The target is a MarR family transcriptional regulator from Candidatus Roizmanbacteria: MKTNKKEEKHYNHLLKTIGDYWTLSIIMELKKGKKRFCELERAINKINPVTLTERLKRLEKVKFIDREKELSDKLSVTYSLNKNGLKLIPIINEINFFASNL

The starting binder is a 76-residue minibinder: SEEEEREAAERARKRRILEKMLELARNVDRALNEEDGEEEEEEEEEEEEEEDDEGGEQNRRVRRLFRKALRWLLSV

The two are predicted to dock like this:
Amino acid sequence: MKTNKKEEKHYNHLLKTIGDYWTLSIIMELKKGKKRFCELERAINKINPVTLTERLKRLEKVKFIDREKELSDKLSVTYSLNKNGLKLIPIINEINFFASNL
Amino acid sequence: SEEEEREAAERARKRRILEKMLELARNVDRALNEEDGEEEEEEEEEEEEEEDDEGGEQNRRVRRLFRKALRWLLSV
Repeated sequence: MKTNKKEEKHYNHLLKTIGDYWTLSIIMELKKGKKRFCELERAINKINPVTLTERLKRLEKVKFIDREKELSDKLSVTYSLNKNGLKLIPIINEINFFASNL
Repeated sequence: SEEEEREAAERARKRRILEKMLELARNVDRALNEEDGEEEEEEEEEEEEEEDDEGGEQNRRVRRLFRKALRWLLSV
């Protein structure tokens, strides 16, 4: 199926938004369940806290994750994939599957 | 034949993936435009100077694989 140039730009913008090792690592960790900032920092080896902050802000801005303050722990902030963010999982899986069969 | 059914199934799978990608990509662009409304073309290369660690090479690898996957998905 042919795709026009406007659609190709949209696809490329999405891939620029999520097509980075740190962003993918965050999404895959949040697939496991909601996480606090420090839990993500520990789970994603060698990620810089400034980078983690920037990627989380970007994912929240584009509405793939929700940021929530826990009432039971006033100092805790948790992140989770929202409905749109969960839709990324099948797409990422297909891309990883394609990459594994190169 | 089984071969024709397999090829048709693969084409359908690729279209489904592309449709989902387009839906999400349009939501991304809408969210970015809604916030400042001038998402024209600003500088975005500042991240490259922090590519000294292992993550920098991994990022380049991921981007290459994603571009190849996109070309495969968009192929005739």

The site is mostly helical. Binder helix 1 lies across target Y11, L14, F64 and I91, with salt bridges to K87 and E94, while helix 3 covers target L15, Y21, I95 and F98. All structures and outcomes here are computed, not measured. Each mutant is built on, and compared with, the best design so far, called the incumbent.

The first mutant is K20→L/L22→Q. K20 rests on target I91, and L22 on target E7, H10 and Y11. The calculation favors it, and it becomes the incumbent. L20 spreads over target K87, P90 and I91, while Q22 hydrogen-bonds to Y11. Leucine plausibly suits that largely nonpolar patch, though either edit could be responsible.

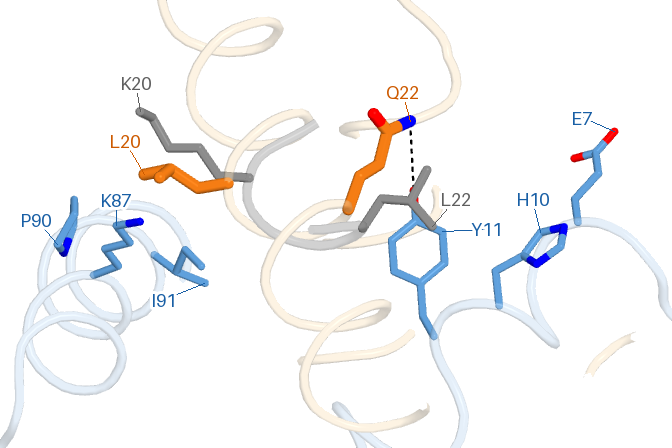
K20→L and L22→Q with target E7, H10, Y11, K87, P90 and I91; old side chains are gray, new ones orange and target residues blue. Dashes in these pictures mark polar contacts in a single prediction; the discussion ignores those that don't recur across predictions.

Next comes V28→R/G55→M/V62→I. V28 touches target H13, V62 and F64; G55 grazes target W22; binder V62 meets target G19, D20, Y21 and L24. The predicted effect is positive, and all three edits are kept. R28 gives up target F64 but hydrogen-bonds to T17, M55 lies against target Y21 and W22, and I62 keeps the same neighbors. The longer side chains may together fill the interface better.

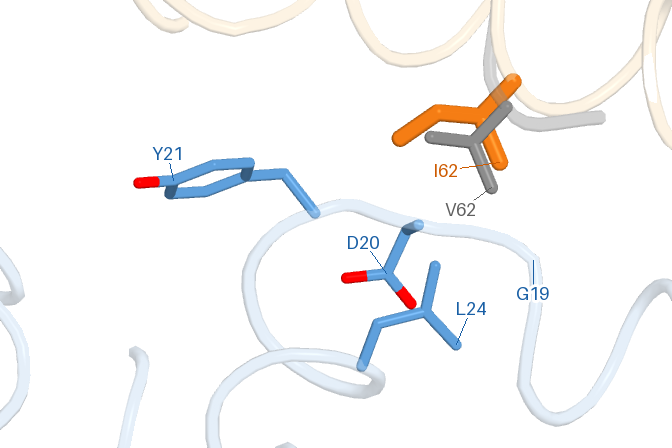
V62→I with target G19, D20, Y21 and L24.

In L32→G/N59→P, the leucine contacts target K61 and V62, and the asparagine touches target D20 and hydrogen-bonds to the Y21 backbone. The result is a large predicted loss, so the incumbent stays. No reliable binding arrangement emerges. Glycine and proline both tend to destabilize helices, a likely cause.

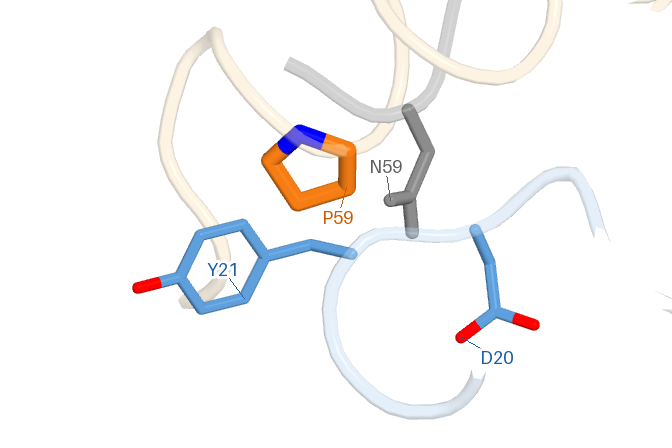
N59→P, laid onto the earlier design's pose, with target D20 and Y21.

E45→L/F66→L pairs a helix 2 glutamate that has no lasting partner with a ring lodged among target L15, I18, G19, L24 and I95. The calculation disfavors it, and it is dropped. L45 finds no partner either, and L66 reaches only target L15 and I95, suggesting an underfilled pocket.

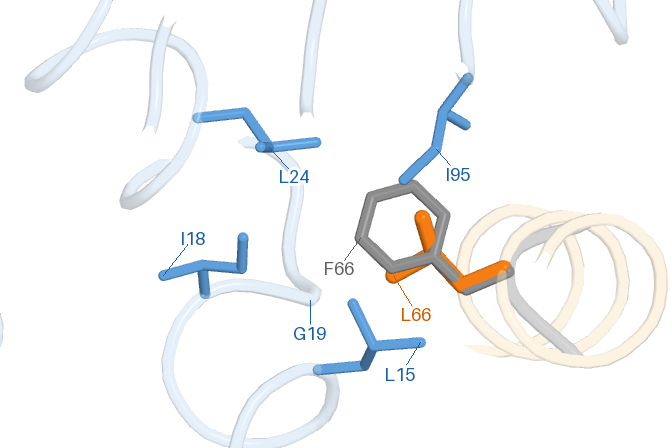
F66→L with target L15, I18, G19, L24 and I95.

In N27→I/V76→P, N27 hydrogen-bonds to target N84, while the terminal V76 makes no consistent contact. A predicted gain makes this the incumbent. I27 leans on target K63 and N84, and R28 adds a hydrogen bond to the target's H13 backbone. P76 remains uninvolved, so isoleucine is the likelier contributor, although it is not tested alone.

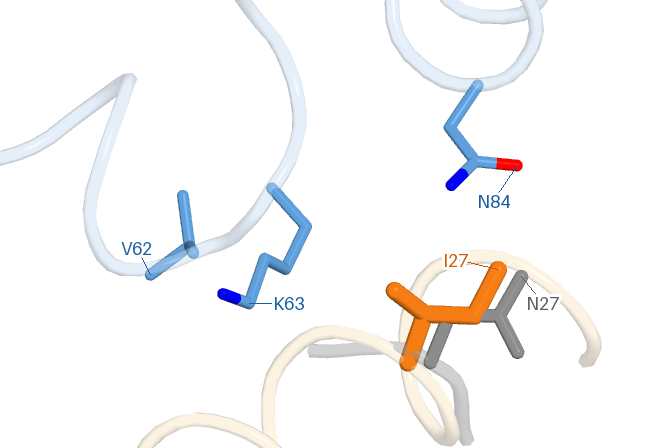
N27→I with target V62, K63 and N84.

D29→H/E45→Y/A69→Q alters an aspartate hydrogen-bonded to target H10, the unengaged E45, and an alanine tucked against target I95 and F98. The predicted effect is strongly negative, and none is kept. H29 and Y45 engage nothing consistently. Q69 hydrogen-bonds to target Y11 and the I91 backbone but leaves F98, and binder M21 loses target L14 and L15. A larger, polar residue may be disturbing the hydrophobic center.

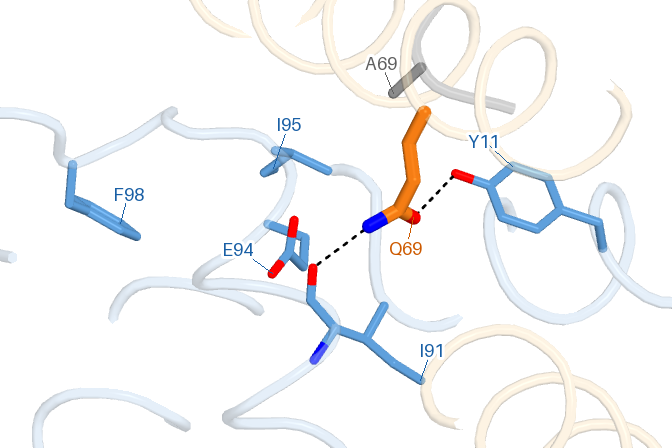
A69→Q with target Y11, I91, E94, I95 and F98.

With I17→Y/E39→Q, the isoleucine sits on target P90, I91 and E94, and the glutamate just brushes target H13. This mutant is strongly disfavored by the calculation and set aside. Y17 retains only target E94, and Q39 has no regular partner. The ring probably fits the P90–I91 surface less well than a compact branched chain.

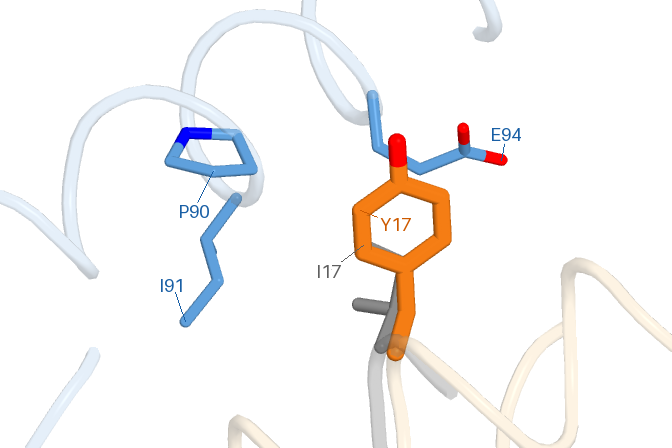
I17→Y with target P90, I91 and E94.

R28→Y/E45→H replaces the unengaged E45 and an arginine that touches target V62 and hydrogen-bonds to T17 and the H13 backbone. A large predicted loss leaves the incumbent in place. H45 makes no lasting contact. Y28 keeps the bond to target T17 but not to H13, and binder M21 and L24 both lose target L14. Perhaps the rigid ring unseats helix 1.

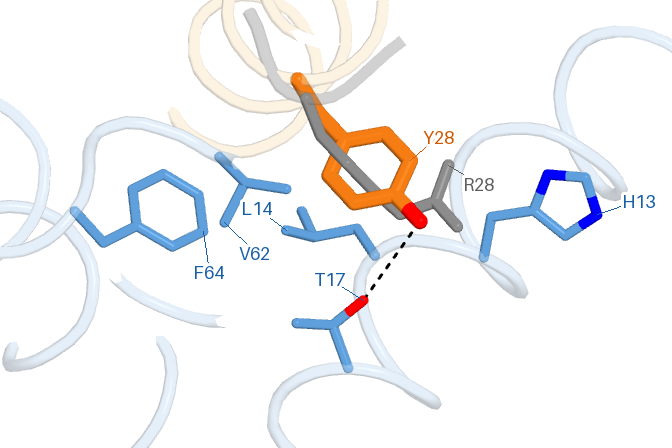
R28→Y with target H13, L14, T17, V62 and F64.

In L18→A/E39→H, L18 lies against target Y11, and E39 skims target H13. The calculation strongly disfavors the pair, which is discarded. A18 makes only a backbone hydrogen bond to target Y11, and H39 has no stable partner. Uncovering the tyrosine ring is a plausible cost.

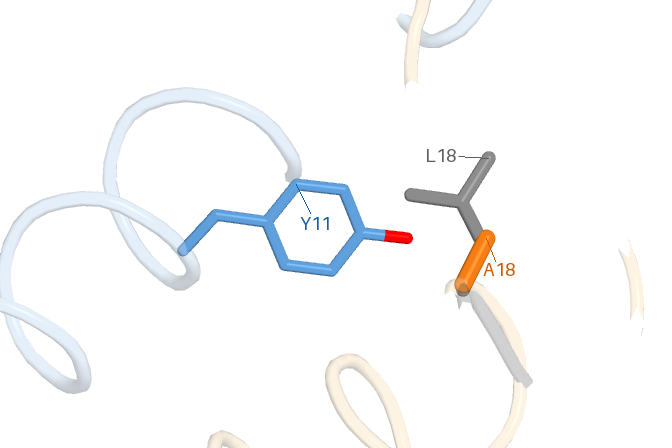
L18→A with target Y11.

E23→Q/E40→D changes a glutamate salt-bridged to target K87 and another that grazes target K9. The predicted effect is neutral, and the incumbent stands. Q23 hydrogen-bonds to target K87, apparently an adequate substitute, while D40 makes no persistent contact.

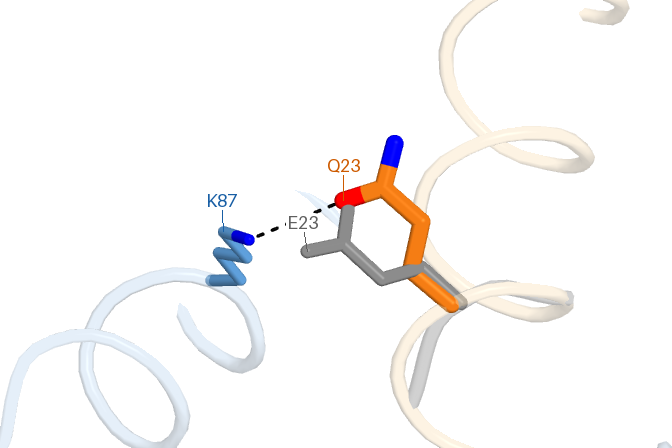
E23→Q with target K87.

L20→M/L24→F involves two leucines: L20 on target K87, P90 and I91, and L24 among target L14, F64, N84, K87 and L88. The predicted loss is large, and both leucines stay. The complex cannot be modelled with confidence. Phenylalanine may overfill the enclosed site, but methionine's share is unknown.

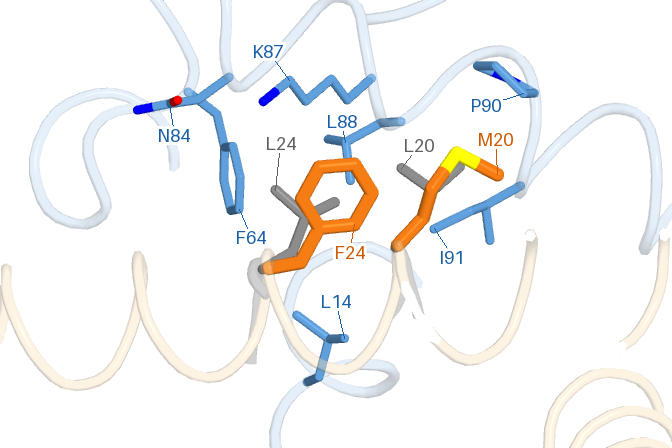
L20→M and L24→F with target L14, F64, N84, K87, L88, P90 and I91.

E23→S/E48→M revisits the salt bridge to target K87 and changes a helix 2 glutamate with no regular partner. The calculation shows essentially no change, so neither edit is adopted. S23 hydrogen-bonds to target K87, and M48 stays unengaged. Again, a polar group seems sufficient at 23.

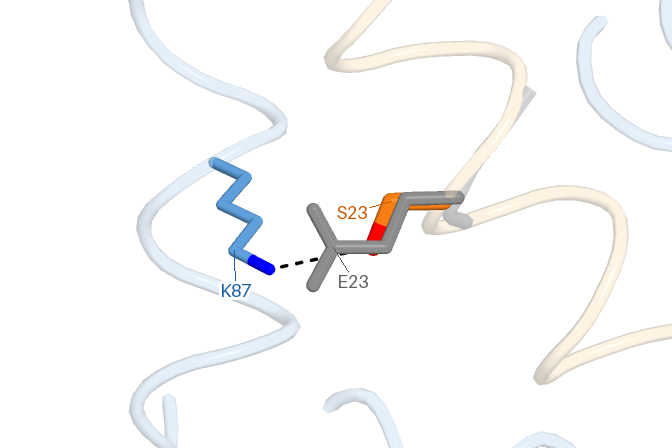
E23→S with target K87.

E41→L/E45→L replaces two helix 2 glutamates, neither in sustained contact with the target. The calculation favors this mutant, the new incumbent. L41 settles against target R58, and L45 against target K16 and T17. Binder E44 and E48 form salt bridges to target R58 and R55 respectively, although E48 also approaches the like-charged target D20. The leucines seem to draw this acidic helix onto a basic patch. L45 found no partner when combined with F66→L, so its role appears to depend on context.

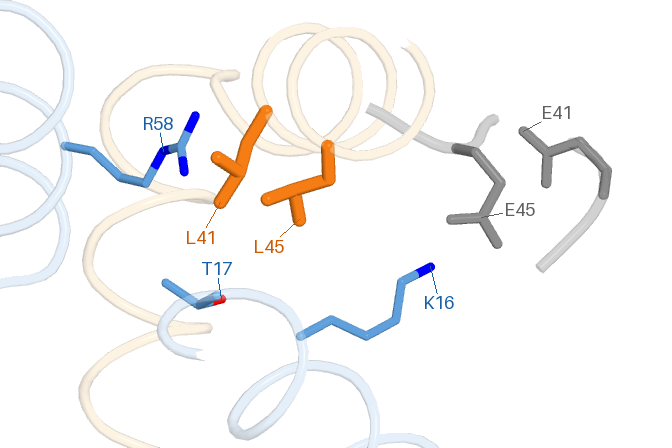
E41→L and E45→L with target K16, T17 and R58, the old binder laid onto the new pose.

L24→A/R28→V alters the leucine enclosed by target L14, F64, N84, K87 and L88, and the arginine bonded to target H13 and T17. The predicted effect is strongly negative, and the mutant is dropped. A24 reaches only target L14. V28 touches target H13, L14, V62 and F64 but forms no hydrogen bonds. An emptied pocket and the missing bonds could both contribute.

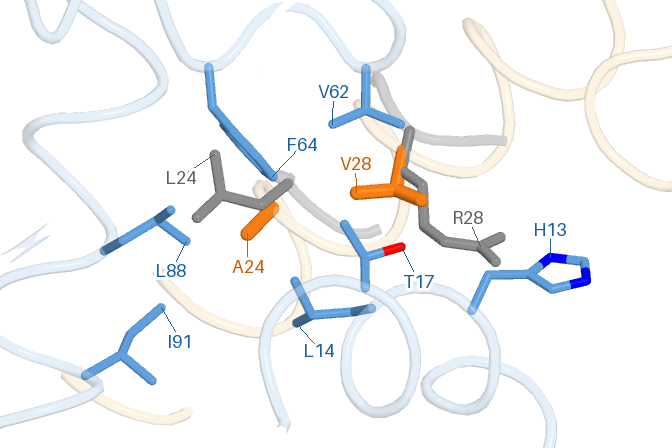
L24→A and R28→V with target H13, L14, T17, V62, F64, L88 and I91.

In A31→E/F66→R, A31 touches target V62 and K63, and F66 sits among target L15, G19, L24 and I95. The outcome is a large predicted loss, with no change of incumbent. E31 keeps the same neighbors, but R66 meets only target L15 and K16, and binder L41 and E44 lose target R58. Like leucine, arginine appears to leave the pocket unfilled, and it also brings charge to a nonpolar site.

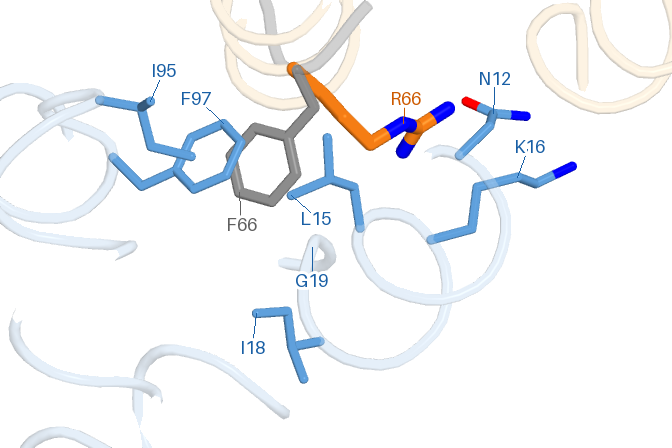
F66→R with target N12, L15, K16, I18, G19, I95 and F97.

A31→Y/L45→M changes the alanine beside target V62 and K63 and the leucine on target K16 and T17. It is disfavored by the calculation and not kept. Y31 loses target V62, and M45 loses target T17, so each may fit less closely than its predecessor.

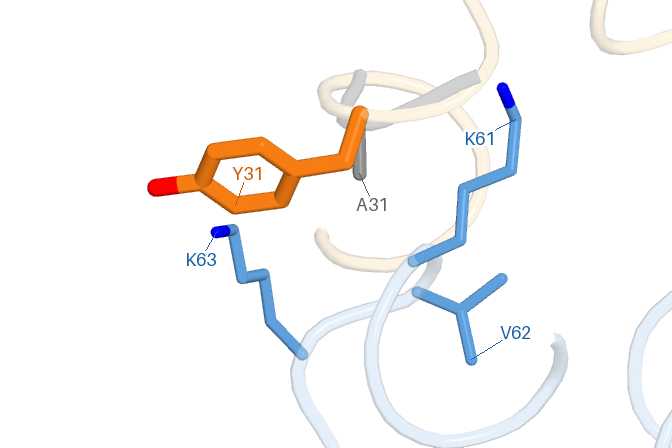
A31→Y with target K61, V62 and K63.

The best design overall is the E41→L/E45→L mutant, which also carries K20→L/L22→Q/N27→I/V28→R/G55→M/V62→I/V76→P. The calculation favors it strongly over the start and models its interface with confidence.

Its sequence is: SEEEEREAAERARKRRILELMQELARIRDRALNEEDGEEELEEELEEEEEEDDEMGEQNRRIRRLFRKALRWLLSP

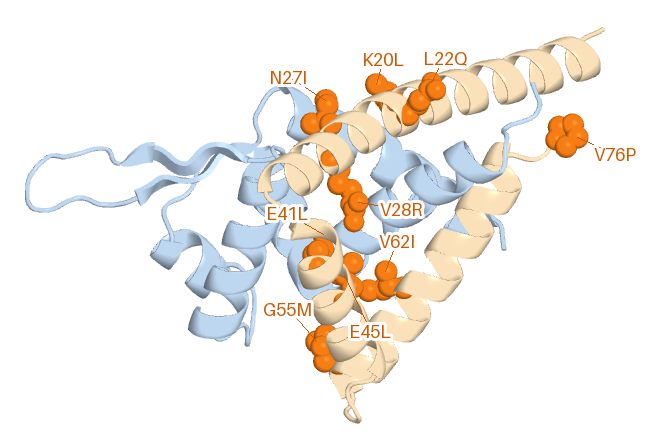
The final complex, with the target pale blue, the binder pale orange and side chains that differ from the start as orange spheres.

The predictions favor a closely fitted hydrophobic center with polar edges, though grouped edits make each preference an inference. On binder helix 1, they favor isoleucine at 17 and leucine at 20 over target P90 and I91, leucine at 18 on target Y11, and leucine at 24 between target L14, F64 and L88. M21, never varied, spans this center. At the edge, isoleucine suits 27, arginine at 28 supplies hydrogen bonds to target H13 and T17, and alanine suits 31. Position 23 tolerates glutamate, glutamine or serine facing target K87.

On binder helix 3, they favor phenylalanine at 66 between target L15 and I95, alanine at 69 against target F98, and nonpolar side chains at 55 and 62 around target Y21. On helix 2, they favor leucines at 41 and 45, with glutamates nearby for target R55 and R58. They disfavor shrinking the buried anchors, putting charge at 66, adding aromatic bulk at 17, 24, 28 or 31, and placing glycine or proline within the contacting helices.